The target is a BlaI/MecI/CopY family transcriptional regulator from Arachnia. Its site combines a helical surface, bearing tyrosine, threonine, methionine and charged side chains, with neighbouring strands and a loop that supply arginines and aromatic rings.

Target sequence: MVSRGELEQQVMVLLWRAGEPLTVAEVQELLARDRDLAYTTVMTVLDRLAKKGLARRERRGRAWCYEPADPQSVVLAREMADLLRDVPAEVRDEALRLLVESLSSSSSVP

The starting design is a 65-residue minibinder that meets this site with two helices: NKISKKEAEETRSKISKALSAYLDVLLQKMVANGMSKEDARATVSDMFHNFMDELDPILEALQAQ

Modelled complex:
Amino acid sequence: MVSRGELEQQVMVLLWRAGEPLTVAEVQELLARDRDLAYTTVMTVLDRLAKKGLARRERRGRAWCYEPADPQSVVLAREMADLLRDVPAEVRDEALRLLVESLSSSSSVP
Amino acid sequence: NKISKKEAEETRSKISKALSAYLDVLLQKMVANGMSKEDARATVSDMFHNFMDELDPILEALQAQ
């Protein structure tokens, strides 16, 4: 059985990359490159993401479409803040400085 | 009869998984009986969301003090 966290993360990445709302069938098709999941399984994953507030759904004709509730940058920032919530400020500040330095040095153009 | 947020999330997950399994069988039968995949999927999605939309307030009420 596929881990809920991994599948949910994979689906969110697909939604962010799409740039437009996707139907359950379209998400199923994109996942099929790595996972052969039933339509109703994909539907359930998307429903769970919507219940969590990570995605929102809307009816488009006869199909339900899903899109991210927030940009990936916002979600990433929120997750990083959560990881750092209980970290002492001096450790947090140094870790963030090192992260920025690491990202800058690994890029040919910042 | 209150439940924790974690218990509500677990219950919701179990119910949606069971509903999903039932709806998968129903979807296959609808297509086998001549319904287009698009129509069968729309019908199943509506059934799923209608059920979950009714379930969610119940679970939320069980969390309330």
């Amino acid at each position: 059985m596929v881990s809920r966290g991994e599948l949910e993360q994979q689906v969110m990445v697909l939604l962010w990359r799409a740039g437009e709302p996707l139907t359950v069938a379209e998400v199923q098709e994109l996942l099929a490159r790595d996972r052969d999941l039933a339509y109703t399984t994909v539907m359930t994953v998307l429903d769970r993401l919507a219940k969590k507030g990570l995605a929102r759904r809307e009816r488009r004709g006869r199909a339900w479409c899903y899109e991210p509730a927030d940009p990936q940058s916002v979600v990433l920032a929120r997750e990083m803040a959560d990881l750092l919530r209980d970290v002492p400020a001096e450790v947090r500040d140094e870790a963030l400085r090192l992260l920025v330095e690491s990202l800058s040095s690994s890029s040919s153009v910042p | 009869n209150k439940i924790s947020k974690k218990e509500a999330e677990e219950t919701r997950s179990k119910i949606s998984k069971a509903l999903s399994a039932y709806l998968d069988v129903l979807l296959q039968k609808m297509v086998a009986n001549g319904m287009s995949k698009e129509d069968a999927r729309a019908t199943v999605s509506d059934m799923f969301h209608n059920f979950m939309d009714e379930l969610d307030p119940i679970l939320e009420a069980l969390q309330a003090q």

All structures and binding changes here come from computer prediction, with nothing measured in the lab. Each candidate alters the current lead, the best binder so far.

What happens with S20G, in the binder's first helix, where serine rests against target T40 and hydrogen-bonds to both T40 and T44? The result is a large predicted gain, and this becomes the current lead. Glycine keeps only the backbone hydrogen bond to T40, and binder D46 loses its bond to target W64. Room for a close approach probably matters more here than the hydroxyl does.

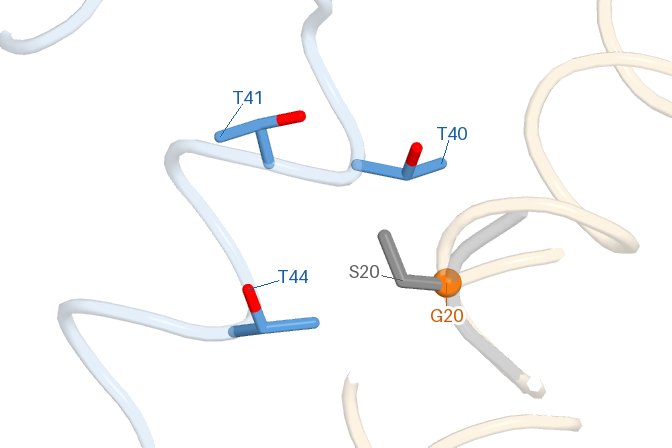
S20G beside target T40, T41 and T44, with the old side chain gray, the new one orange and target residues blue. These views use one predicted model apiece and draw its polar contacts as dashes; only those that persist from model to model count as bonds in the text.

Binder D24 also lies against target T40, so what does removing its charge with D24N do? It is predicted to impair binding severely. No reliable bound arrangement emerges, leaving no contacts to explain why so similar a shape fares so differently.

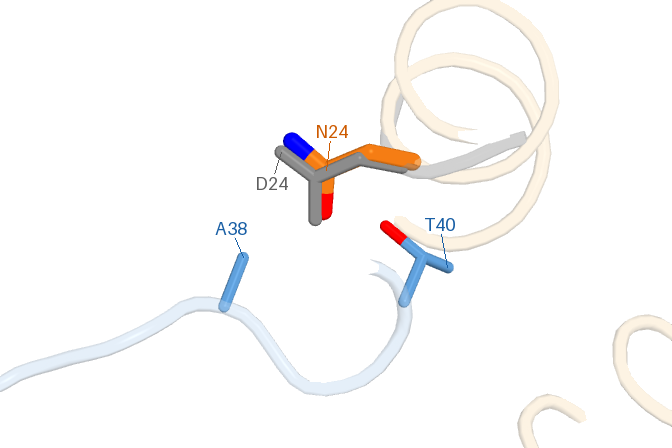
D24N overlaid on the earlier pose, near target A38 and T40.

How about L27E, which puts a charge where leucine leans on target Y39? This is predicted to be harmless, but without a gain the leucine stays. Glutamate only grazes target Y39 and T40, suggesting that leucine's packing is dispensable.

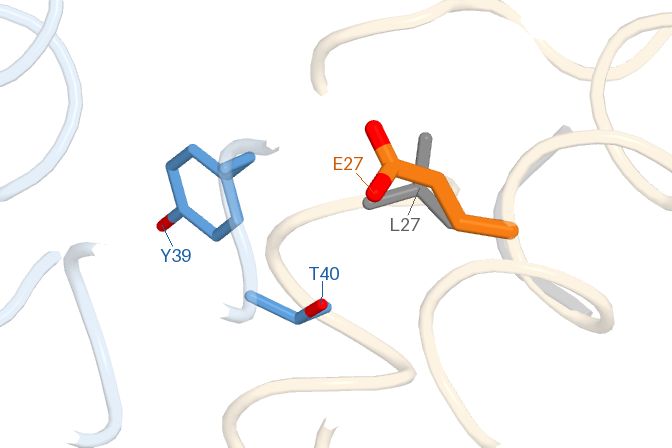
L27E with target Y39 and T40.

In the second helix, R41 hydrogen-bonds to target Q28 and rests on Y39, while binder V44 brushes target T40 and M43. What comes of pairing R41V with V44F? A large predicted loss. The new valine still meets Y39, but the phenylalanine finds no stable contact, and binder L27 loses its packing with Y39. The ring may fit poorly, though either replacement could be responsible.

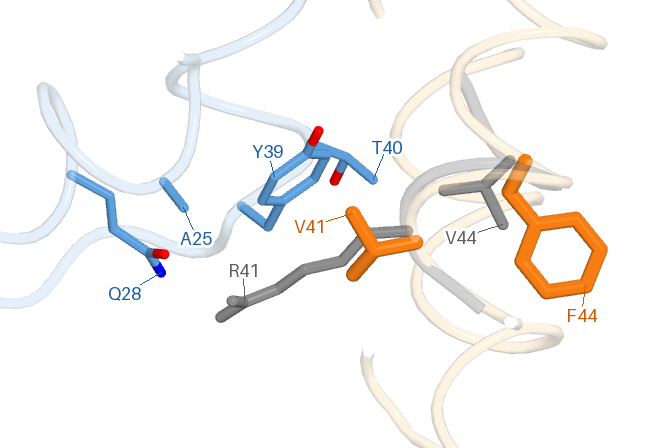
R41V and V44F with target A25, Q28, Y39 and T40.

And if V44F comes with D24L, replacing the aspartate against target T40? The predicted effect is strongly negative. The binder cannot be placed with confidence, and since both positions have figured in earlier losses, neither can be singled out.

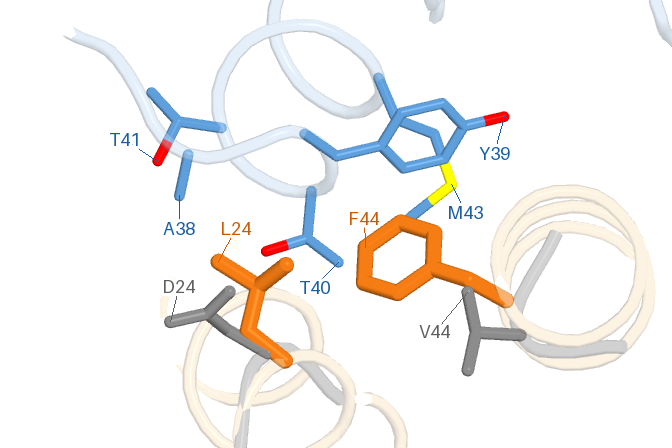
D24L and V44F overlaid on the earlier pose, near target A38, Y39, T40, T41 and M43.

What does R41Q do alone, shortening the side chain that reaches target Q28 and Y39? It is expected to enhance affinity, and joins S20G in the current lead. Glutamine gives up the Q28 bond but stays against Y39, which binder V44 now meets too. A smaller, neutral residue may let the helix settle around that ring.

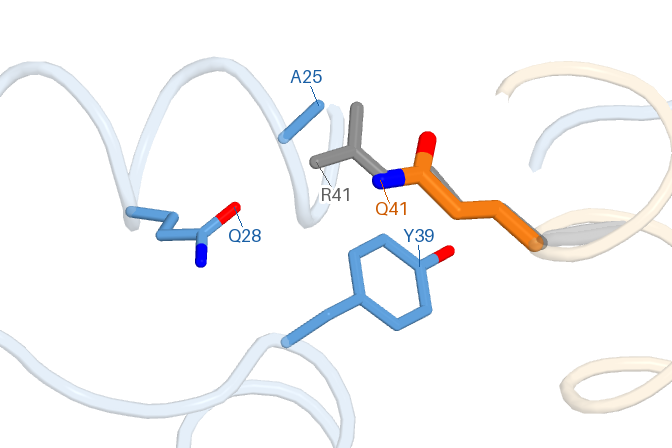
R41Q with target A25, Q28 and Y39.

Binder G20 holds target T40 through a backbone hydrogen bond. What follows from G20K? Affinity is expected to fall sharply, and no convincing complex forms. Lysine probably crowds a spot where even serine seems too large.

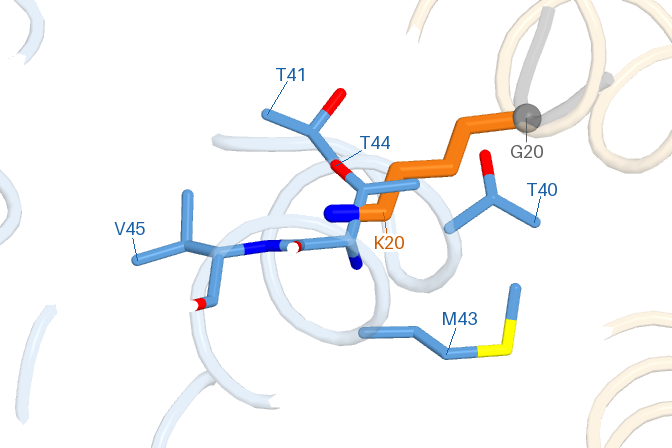
G20K overlaid on the earlier pose, near target T40, T41, M43, T44 and V45.

How much changes when E60A removes a salt bridge to target K51? Predicted binding is about the same, and the current lead keeps E60. Alanine makes no lasting contact, but binder D56 also pairs with K51, perhaps making this bridge redundant.

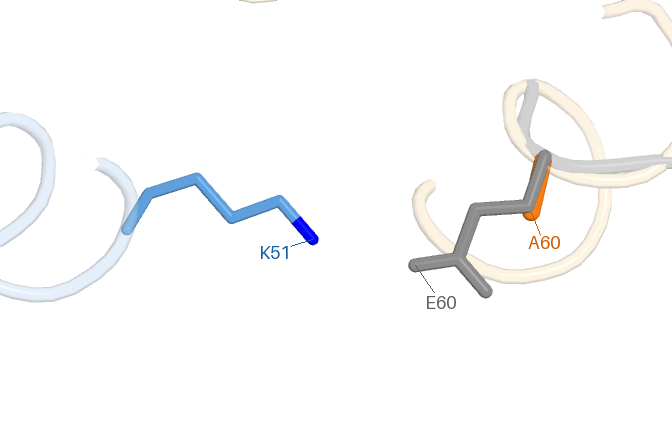
E60A with target K51.

With Q41 now in the binder, what does L27E do to the leucine's place against target Y39? The predicted effect is again neutral, and the replacement is left behind. Glutamate merely skims Y39 and T40, so this position seems tolerant in both settings.

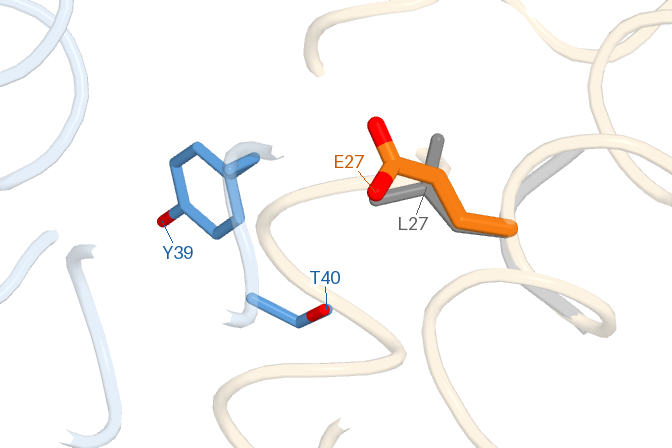
L27E beside target Y39 and T40.

Suppose D24T alters the residue against target T40, while D56E lengthens the one that lies along target K51 and forms a salt bridge with it. What then? The pair is predicted to be very harmful, with no dependable binding geometry. This fits a need for aspartate at binder position 24, although D56E may contribute.

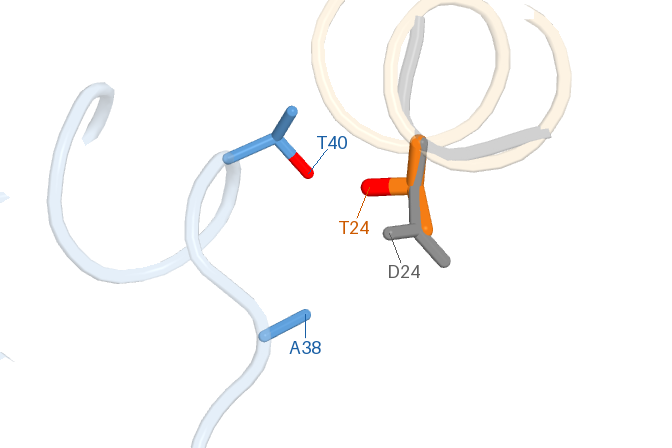
D24T overlaid on the earlier pose, near target A38 and T40.

What if D56E is instead combined with L27Q, replacing the leucine on target Y39? This candidate also shows a large predicted loss. Both new side chains make only glancing contact, binder R12 loses its hold on target D47 and K51, and binder V44 no longer packs against Y39. The tolerance of L27E casts suspicion on D56E, whose extra length may disturb the charged cluster, but that remains an inference.

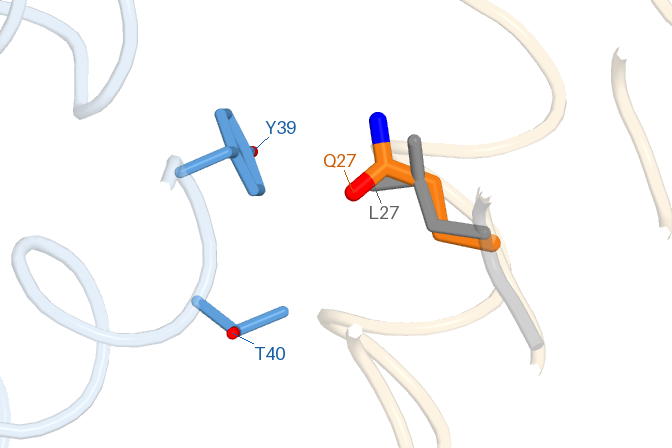
L27Q with target Y39 and T40.

Binder D39 sits just within reach of target R62. How does D39N fare? No real change in binding is predicted, and D39 stays. Asparagine touches R62 just as lightly, so the charge probably contributes little.

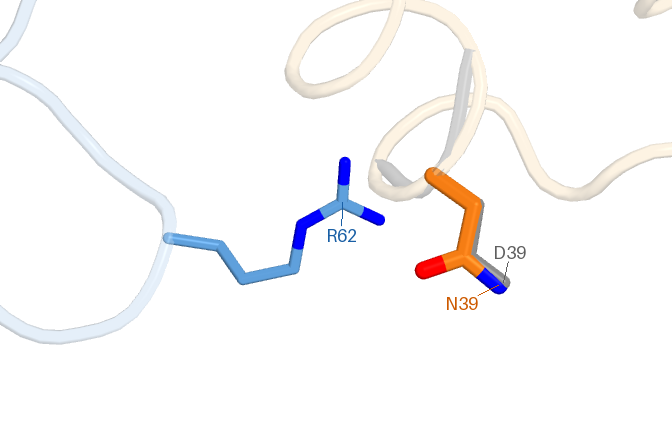
D39N with target R62.

Binder L23 lightly touches target T40 and M43, as binder M52 does target D47. What if one grows and the other shrinks, with L23F and M52A? Together they are expected to reduce affinity. Both new residues remain marginal contacts, and binder V44 and S45 lose their interactions with target Y39. New links from binder H49 to target R57 and from binder D53 to target K51 apparently do not compensate for what may be a shift in helix packing.

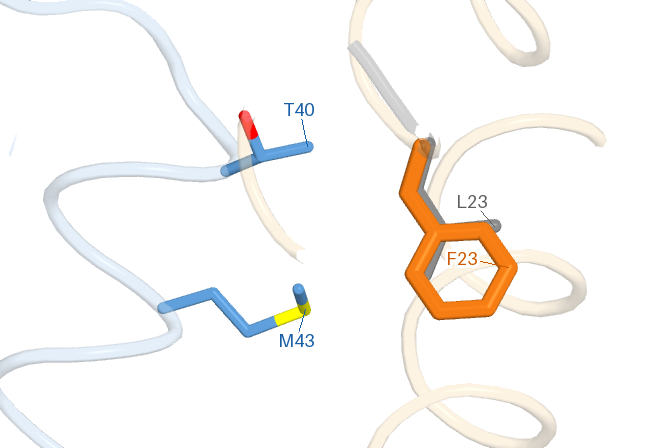
L23F with target T40 and M43.

What does F48Y bring to a ring already seated on target M43, T44 and D47? It is predicted to be harmless but no better, so phenylalanine remains. Tyrosine preserves the packing and adds a hydrogen bond to D47, which may only repay the cost of taking polar groups out of water.

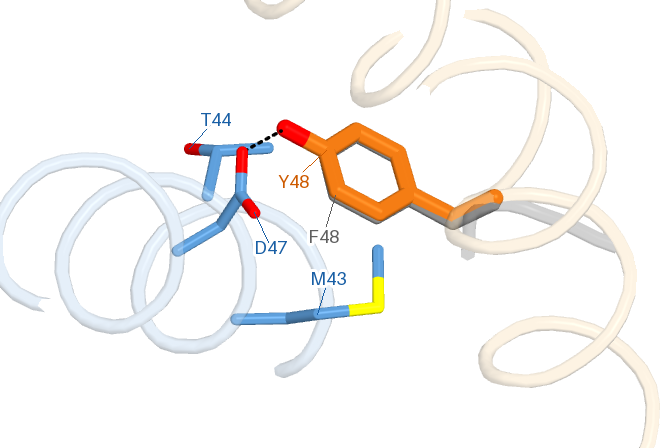
F48Y with target M43, T44 and D47.

Binder K29 has no regular partner on the target, while binder Q41 lies against target Y39. Where do K29Q and Q41R take us? To a large predicted loss. Position 29 still makes no stable contact, and arginine regains its bond to target Q28 as binder V44 loses its packing on Y39. Undoing the earlier gain probably explains part of this, but K29Q may add to it.

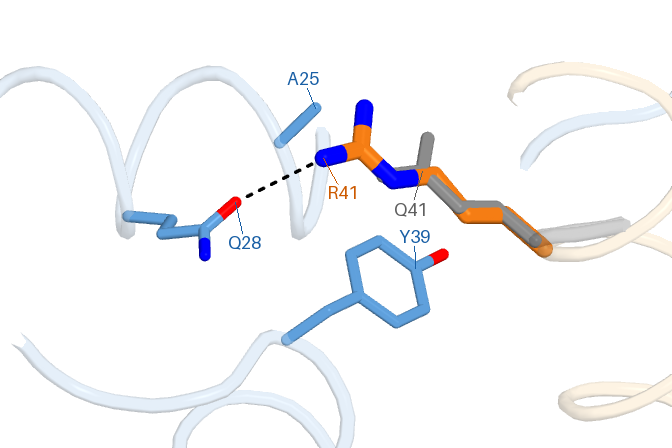
Q41R with target A25, Q28 and Y39.

What about D56P, at the aspartate paired with target K51? It is predicted to impair binding. Proline makes no sustained contact, and the cost could reflect the missing salt bridge, strain in the helix, or both.

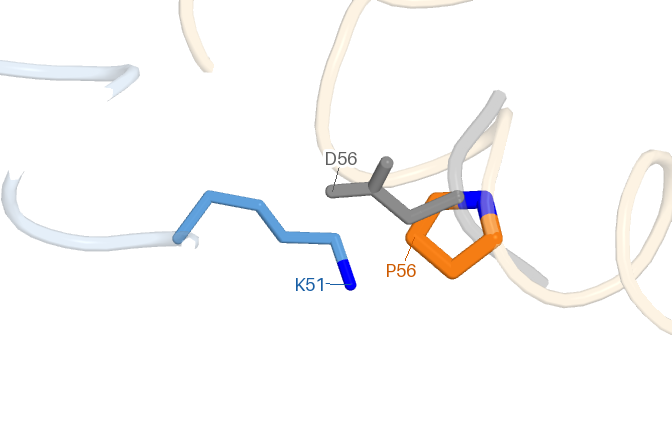
D56P with target K51.

Binder K14 makes no consistent target contact, and binder A42 rests against R62 in the target's loop. How does a candidate with K14F and A42L compare? It is predicted to improve binding and becomes the current lead. Leucine reaches both R62 and A63 of the target, while phenylalanine finds no steady partner there. Binder H49 gains a hydrogen bond to target R57, and binder S45 loses one to target Y39. Leucine's broader packing is a plausible cause, though neither replacement is tested alone.

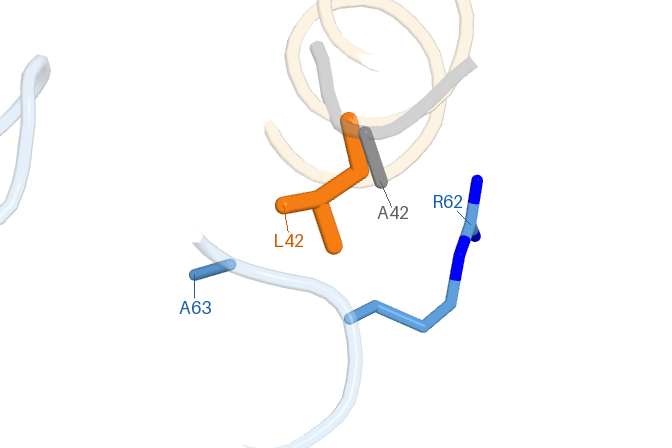
A42L with target R62 and A63.

The best design overall carries K14F, S20G, R41Q and A42L, with a large predicted gain over the start and a confidently modelled interface: NKISKKEAEETRSFISKALGAYLDVLLQKMVANGMSKEDAQLTVSDMFHNFMDELDPILEALQAQ

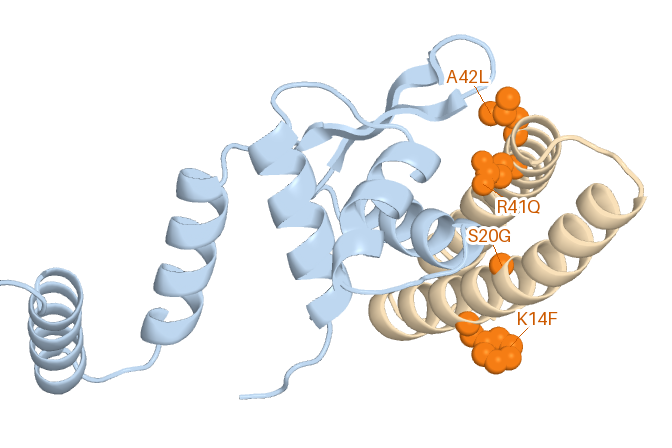
The final complex, with the target pale blue, the binder pale orange and side chains that differ from the start as orange spheres.

So what does this target want from a binder? Around target T40, the predictions favor glycine at binder position 20 and aspartate at 24. At target Y39 they prefer glutamine to arginine at binder position 41, with valine alongside at 44. An aromatic ring at binder position 48 covers target M43, T44 and D47, and leucine at 42, favored together with phenylalanine at 14, covers target R62 and A63.

In the modelled complex, binder H49 engages target R57, W64 and Y66, and binder R12 pairs with target D47. Acidic binder residues meet the target's positive charges: D46 with R59 and R62, D53 with R57, and D56 with K51. Of these binder positions only 56 is varied, and the predictions favor keeping its aspartate.

They argue against a long side chain at binder position 20, replacing D24, and proline at 56. Less certainly, because these appear only in pairs, they disfavor V44F, D56E, and L23F with M52A. Overall, they appear to reward a close fit around target Y39 and T40 more than extra hydrogen bonds.